Side-chain swaps in a nanobody against a DUF498-containing protein

The target is a protein containing DUF498: MIPKSGNRFSDKIMPRQTTNRPDAPHLPRSAPIEAYGNGGFAFAEMSHRGSLLCLPDAIWAWPVTKVGEIDEYSLARVFAAANAIDTLIVGTGTDVWMPPRGLREALRAVHIVLDPMQTGPAIRTYNIMIGERRRVAAALIAVP

The starting nanobody, numbered sequentially rather than by an antibody scheme, is: EVQLVESGGGLVQAGGSLRLSCVASGIDVEDTRLAWYRQPPGNERDWVATINDDKTYYADSVKGRFTVSRDNAKNTLYLQMNSLEPEDTATYYCWDIQNNIWGQGTLVTVSS

The two are predicted to dock like this:
Amino acid sequence: MIPKSGNRFSDKIMPRQTTNRPDAPHLPRSAPIEAYGNGGFAFAEMSHRGSLLCLPDAIWAWPVTKVGEIDEYSLARVFAAANAIDTLIVGTGTDVWMPPRGLREALRAVHIVLDPMQTGPAIRTYNIMIGERRRVAAALIAVP
Amino acid sequence: EVQLVESGGGLVQAGGSLRLSCVASGIDVEDTRLAWYRQPPGNERDWVATINDDKTYYADSVKGRFTVSRDNAKNTLYLQMNSLEPEDTATYYCWDIQNNIWGQGTLVTVSS
Repeated sequence: MIPKSGNRFSDKIMPRQTTNRPDAPHLPRSAPIEAYGNGGFAFAEMSHRGSLLCLPDAIWAWPVTKVGEIDEYSLARVFAAANAIDTLIVGTGTDVWMPPRGLREALRAVHIVLDPMQTGPAIRTYNIMIGERRRVAAALIAVP
Repeated sequence: EVQLVESGGGLVQAGGSLRLSCVASGIDVEDTRLAWYRQPPGNERDWVATINDDKTYYADSVKGRFTVSRDNAKNTLYLQMNSLEPEDTATYYCWDIQNNIWGQGTLVTVSS
């Protein structure tokens, strides 16, 4: 089986795009992120334009476009699912992000280790961890 | 329907104490992961403390001065704040983590 690496799109053609529904996930399960770029992501033979929140039981649209918007409100679904998550990978786009100490400690108080990195490496790390059946979530800011 | 109502805020001089209350309905505080947050004027909301599985966790800025407790019979979460300083001035919020429900907040003003 060829492992999924989460590479950038090789052209501007994207798979069938999802319809944004704020009350429902794009996918009611986890899946590897197969490609990224062009402001979006491909997974499970579909694509999404915009940022993603990947939980152990669902993949959601994430209305975050920059690191300054990452907080308890934007991560509320992560906190709600904390019983199923040991590690939250945050793909920060192309920015360097210094997580607020209070956010890191609040996640630690519900037993989640925060692991920020740029979106490309975040996808590759996430894909490895779900393949290992690890208790992982990813919050991924989209890049061009 | 889950509701959280904070109270006990007010004006206090530096060095003083206040106890905040968060009365819950629609949940049992005994079984719920709950947190205190505060929002200083003109600033972002900051984590203060969490109670989870009868363990309590505190931000470094409040350790030793603030204590979280609960009264299960009154379905109430408390925040005891001692040795208050002007930097503690904020609106304090109670948060039901699992249901993503916030209270309306209670204002604490610490004068020098």

All structures and binding outcomes here are computed predictions, with no experiment behind them.

The first mutant is Y57V/Y58F/A59I, in CDR2. Binder Y57 rests against target A109, while Y58 and A59 only graze target E105. Predicted binding is far weaker, and no reliable pose emerges. A short valine may cover A109 poorly, though any of the three swaps could be responsible.

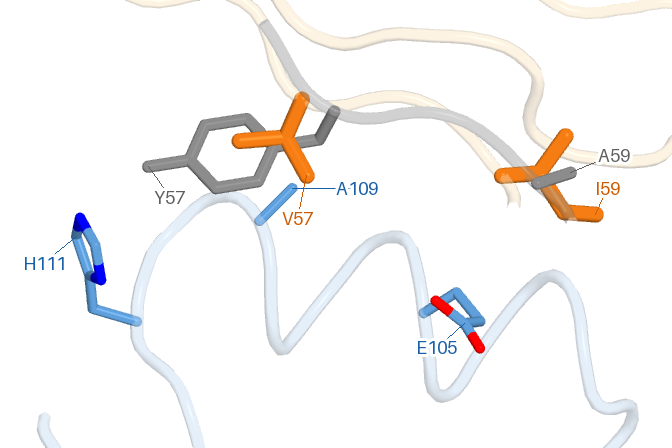
Y57V and A59I, with old side chains in gray, new ones in orange and target E105, A109 and H111 in blue. Throughout, dashed lines are the polar contacts of just the one model drawn; only those that persist from model to model count as bonds in the text.

T32N/R33K/Q98T also begins from the starting sequence, where R33 hydrogen-bonds to target N83, Q98 brushes target A80 and T32 has no stable contact. The swaps are predicted to boost binding greatly, and this mutant becomes the parent sequence. K33 keeps the bond and also lies against target V110, while N32 and T98 add no contacts. Lysine's slimmer tip may let its hydrocarbon stem settle against the valine, but its contribution is not isolated.

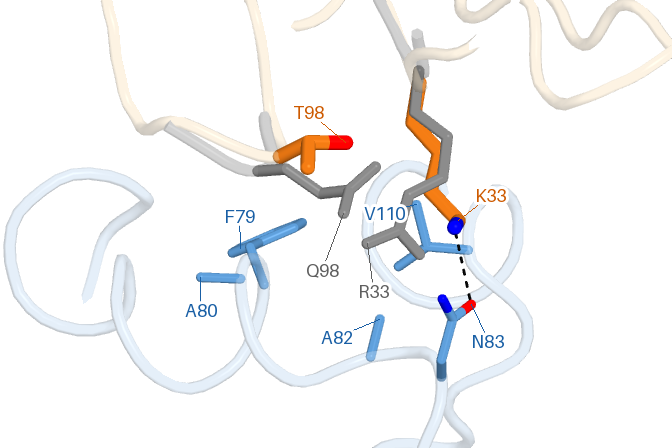
R33K and Q98T beside target A80, A82, N83 and V110.

V29F/K55E changes two binder residues that make no lasting contact with the target. The predicted effect is strongly positive, and both swaps join the parent sequence. E55 hydrogen-bonds to target H111, and binder K33 now also reaches target A82. Glutamate is a good acceptor for histidine, though F29 could also help by shaping CDR1 without touching the target.

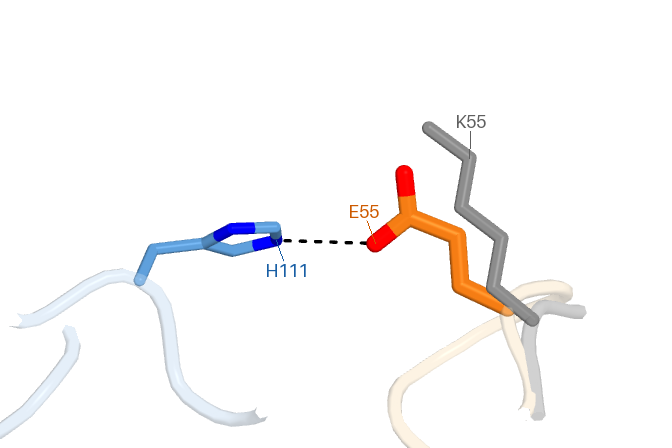
K55E beside target H111.

In N52W/Y57S, the outgoing N52 hydrogen-bonds to target H111 and the backbone of target A109, the residue Y57 leans on. Predicted binding is about the same, so the parent sequence stays. W52 lies across target N83, V110 and H111, while S57 and binder W47 both touch A109. The broad indole ring plausibly makes up for the lost hydrogen bonds.

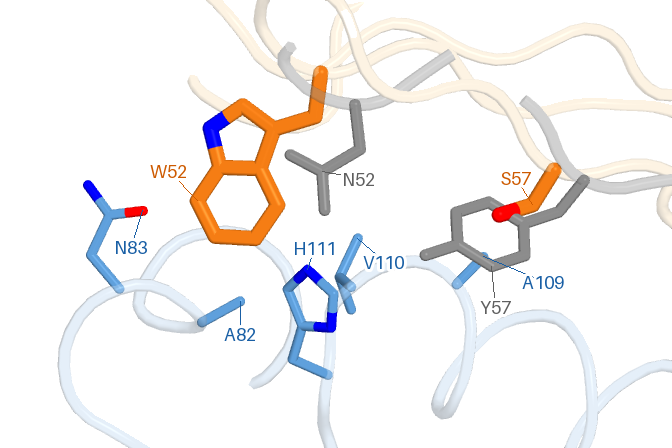
N52W and Y57S with target N83, A109, V110 and H111.

T50S/Y57R alters two binder residues that sit against target A109. This mutant underperforms badly in silico and cannot be placed with confidence. Removing threonine's methyl group and introducing a charge may leave the nonpolar alanine poorly matched.

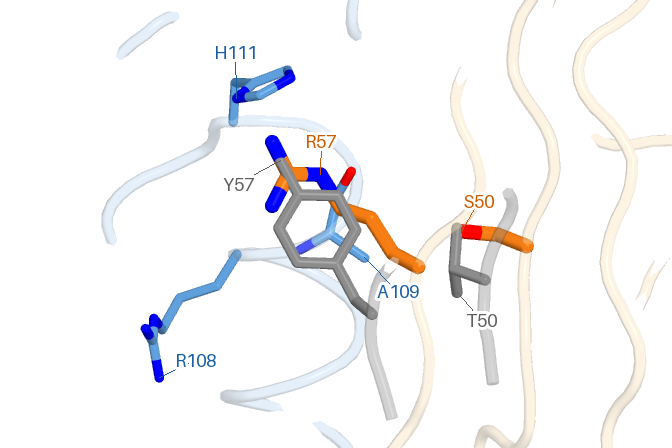
T50S and Y57R near target R108, A109 and H111.

Next comes K33P/N52R/E55G. In the parent sequence, K33 contacts target A82, N83 and V110, N52 bonds to target A109 and H111, and E55 also bonds to H111. The swaps are expected to reduce affinity sharply. R52 meets V110, but P33 and G55 make no stable contact. The nanobody shifts, gaining some packing elsewhere but losing the salt bridge from its D60 to target R101, the bond from its R45 to target Y73 and the contact of its T50 with A109. The replaced polar side chains probably help hold the whole binder in register.

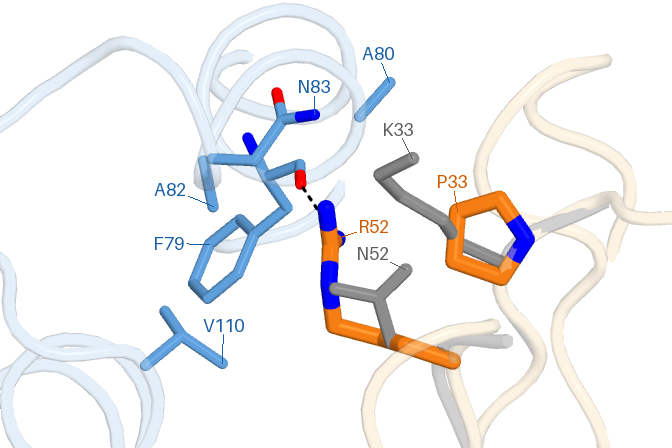
K33P and N52R, with the old binder laid onto the new pose, near target F79, A82, N83 and V110.

K33N/E55Q puts neutral amides in place of the lysine bonded to target N83 and the glutamate bonded to target H111. The predicted effect is strongly negative. N33 only skims target N83 and V110, Q55 has no steady partner, and binder N52 also loses its bond to H111. Asparagine is likely too short to do lysine's job.

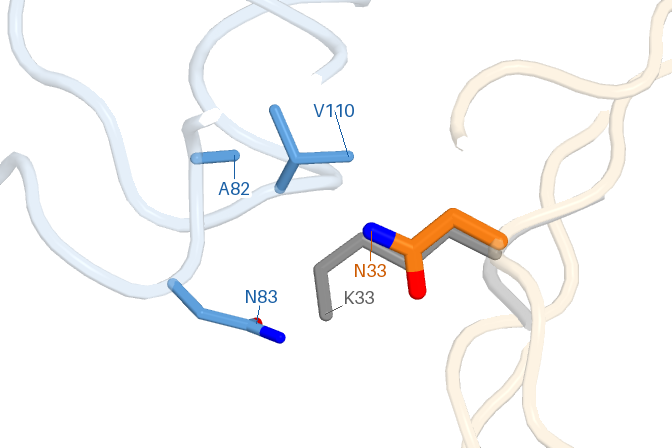
K33N with target A82, N83 and V110.

E55R/A59K reverses the charge of the residue bonded to target H111 and lengthens one that grazes target E105. Predicted binding is essentially unchanged, and the swaps are not kept. R55 makes no lasting contact, and K59 still only brushes E105. The bond from E55 therefore looks dispensable, which cautions against crediting it for the earlier gain from V29F/K55E.

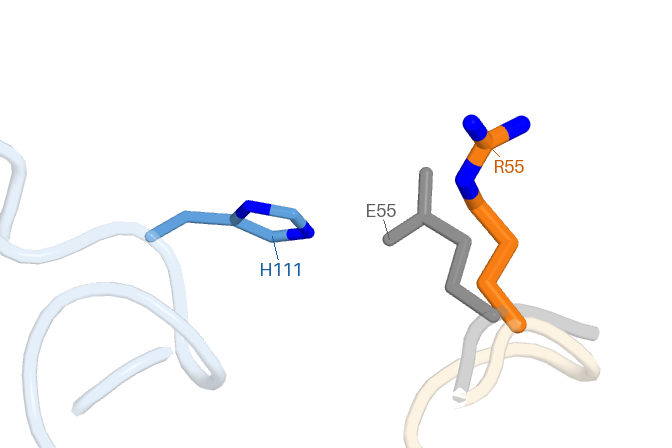
E55R beside target H111.

K33I/E55G replaces the lysine spanning target A82, N83 and V110, along with the glutamate at target H111. These swaps are predicted to diminish binding severely, and the pose is uncertain. Since position 55 can apparently give up its bond, suspicion falls on isoleucine, whose side chain cannot hydrogen-bond to N83. Glycine may also loosen CDR2.

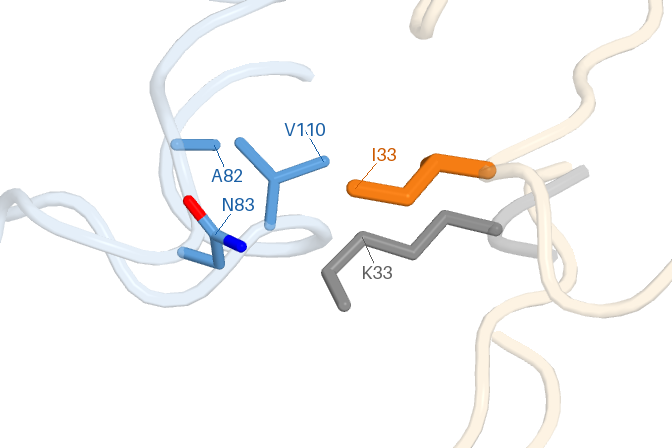
K33I with target A82, N83 and V110.

With Y57D/A59S, the binder gives up the ring on target A109 and the alanine near target E105. Modelled binding is much weaker, with no dependable pose. Aspartate would probably be costly to strip of water against a nonpolar methyl group.

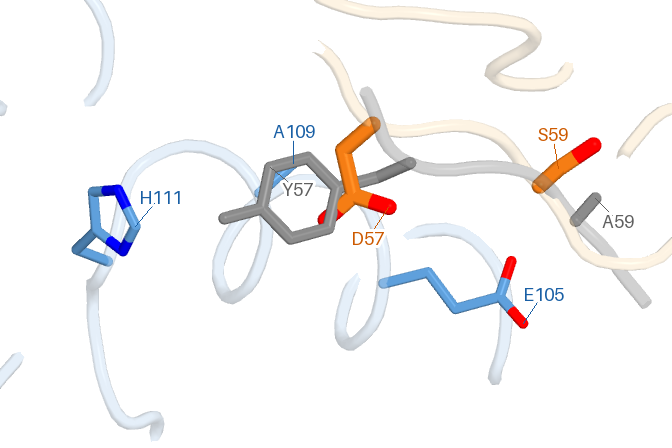
Y57D and A59S near target E105, A109 and H111.

N52Y/Y57G exchanges the asparagine bonded to target A109 and H111 and the tyrosine resting on A109. In silico it underperforms by a wide margin. Y52 preserves both bonds and adds packing against target V110 and H111, but G57 loses touch. Although some packing appears elsewhere, binder K33 leaves target A82 and V110, and binder Y37 loses its bond to target E72. Those losses may outweigh the local gains.

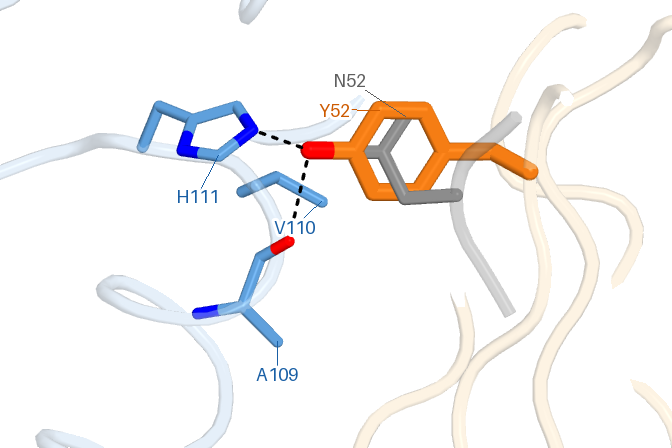
N52Y with target A109, V110 and H111.

Y57F/W95Y/I97M makes three conservative swaps. Y57 touches target A109, W95 lies against target E72 and F79, and I97 also meets F79. Affinity is expected to fall steeply, and no trustworthy pose is found. A smaller ring and a more flexible chain in CDR3 may fit F79 less snugly, although F57 could contribute.

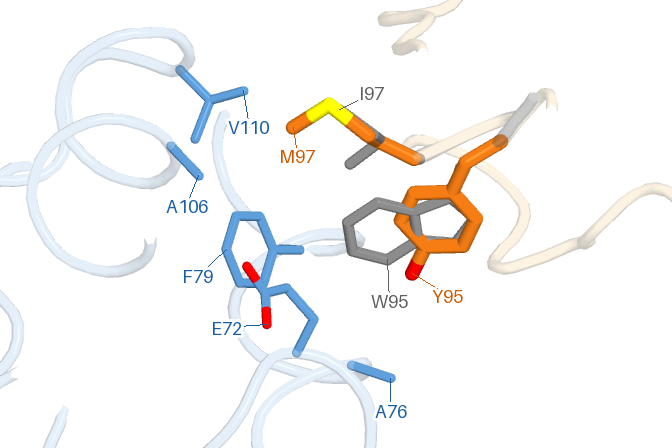
W95Y and I97M, laid onto the parent's pose, with target E72, A76 and F79.

W95Q/I97W changes only the CDR3 pair that covers target F79. The predicted effect is large and negative, leaving the binding position unresolved. A tryptophan at 97 apparently cannot stand in for one at 95, suggesting that the placement of hydrophobic bulk matters.

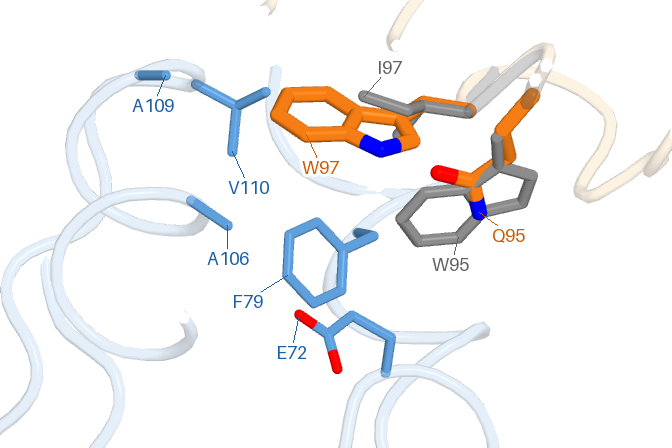
W95Q and I97W, laid onto the parent's pose, with target E72, F79 and V110.

K33R/Y57R/T98I restores the original arginine opposite target N83 and replaces the tyrosine on target A109 and the threonine skimming target A80. Predicted binding drops far below that of the parent sequence, without a reliable pose. R33 bonds to N83 in the starting design, whereas R57 appears in another poorly placed mutant, so R57 is a reasonable but unproven suspect.

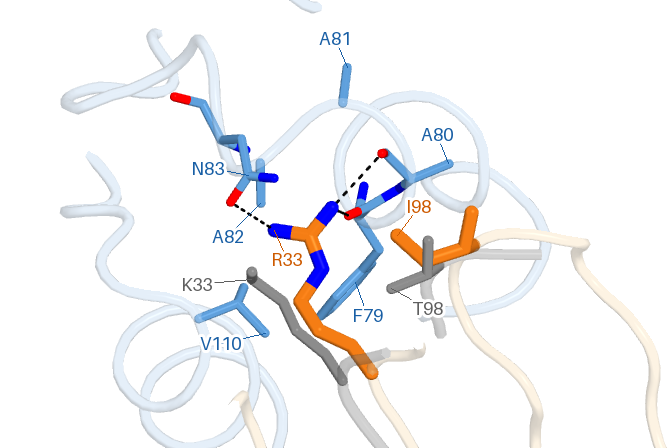
K33R and T98I near target A80, A82, N83 and V110.

K33I/T98D removes the amine bonded to target N83 and puts an acid where threonine brushes target A80. The pair is predicted to diminish binding greatly, and no clear pose results. Isoleucine again lacks lysine's reach and polar tip, a likely cost to which aspartate may add.

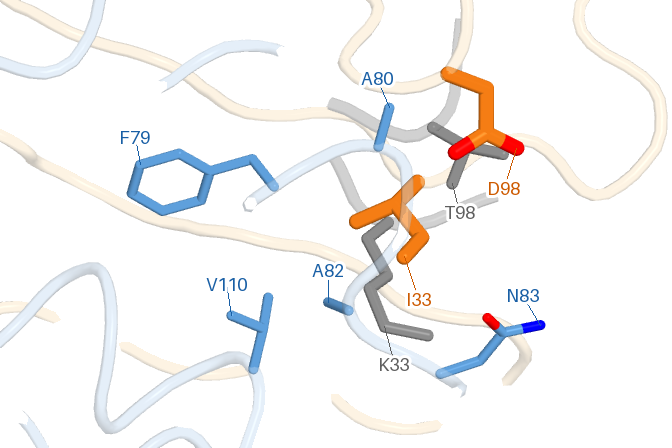
K33I and T98D near target A80, A82, N83 and V110.

In T50Y/N52L/N100R, the outgoing T50 touches target A109, N52 bonds to target A109 and H111, and N100 sits against target A76. The mutant heavily underperforms in silico, and its contacts cannot be assigned confidently. Leucine's side chain forms no hydrogen bonds, and larger residues facing the two alanines may crowd the interface.

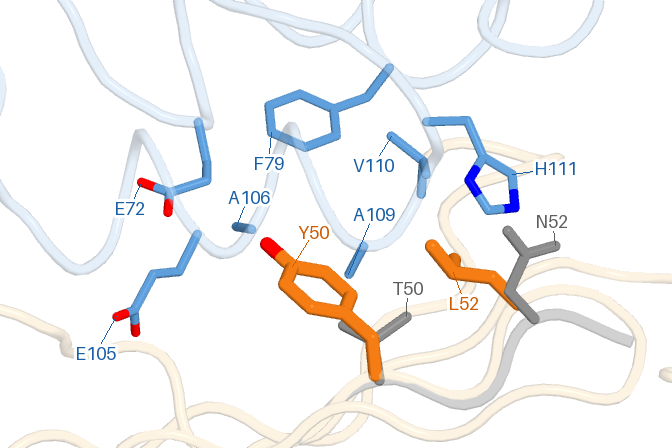
T50Y and N52L, laid onto the parent's pose, with target F79, A106, A109, V110 and H111.

T50Y/Y57S enlarges one binder residue on target A109 and shrinks another. Predicted binding is plainly weaker. Y50 spreads over target F79, A106, A109 and V110, while S57 scarcely reaches A109. The pose moves, and binder K33 trades target A82, N83 and V110 for target A80. The new ring seems to gain its contacts by displacing more useful ones.

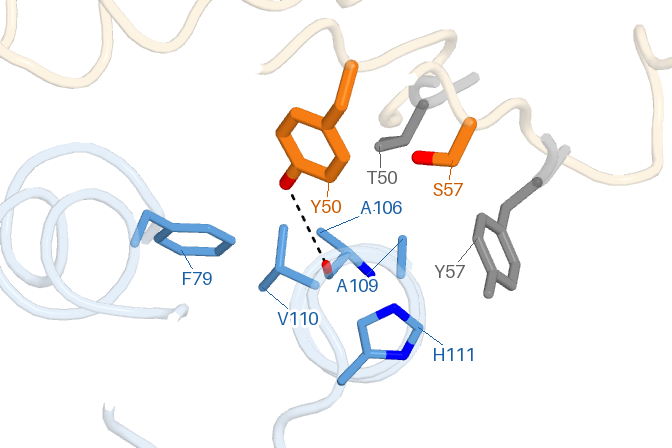
T50Y and Y57S with target F79, A106, A109 and V110.

The best design overall is the parent sequence carrying V29F/T32N/R33K/K55E/Q98T, which has a confidently modelled interface and far stronger predicted binding than the start: EVQLVESGGGLVQAGGSLRLSCVASGIDFEDNKLAWYRQPPGNERDWVATINDDETYYADSVKGRFTVSRDNAKNTLYLQMNSLEPEDTATYYCWDITNNIWGQGTLVTVSS

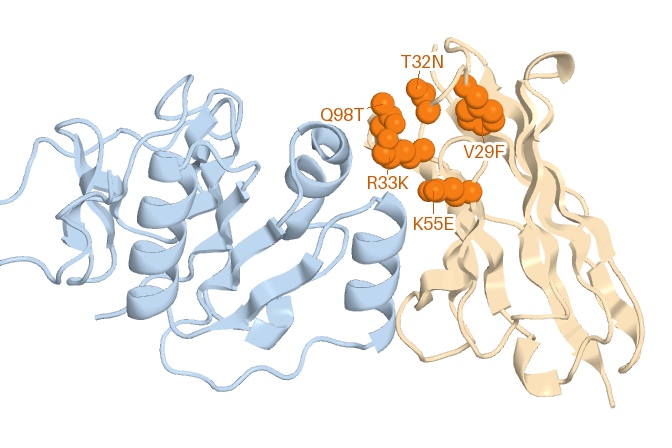
The whole final complex, with the target pale blue, the binder pale orange and side chains that differ from the start as orange spheres.

The predictions favor a long side chain with a hydrogen-bonding tip at binder position 33, where lysine reaches target N83 while lying against A82 and V110. They favor a compact threonine at 50 against target A109, and hydrophobic W95 and I97 over target F79. Asparagine at 52 bonds to target A109 and H111 while tyrosine at 57 covers A109, although W52 with S57 does about as well. Glutamate at 55 suits H111 but appears replaceable. The binder's framework, never varied here, also carries the interface: Y37 meets target E72, R45 and W102 meet target Y73, W47 covers target E105 and A106, and D60 pairs with target R101.

The predictions disfavor short or nonpolar residues at 33, a bulky ring at 50, charge at 57 and reshaping of the 95 and 97 pair. Because every mutant combines swaps, these preferences are inferences. Across them, the predictions favor preserving the existing pose and its contacts over adding packing that disturbs them.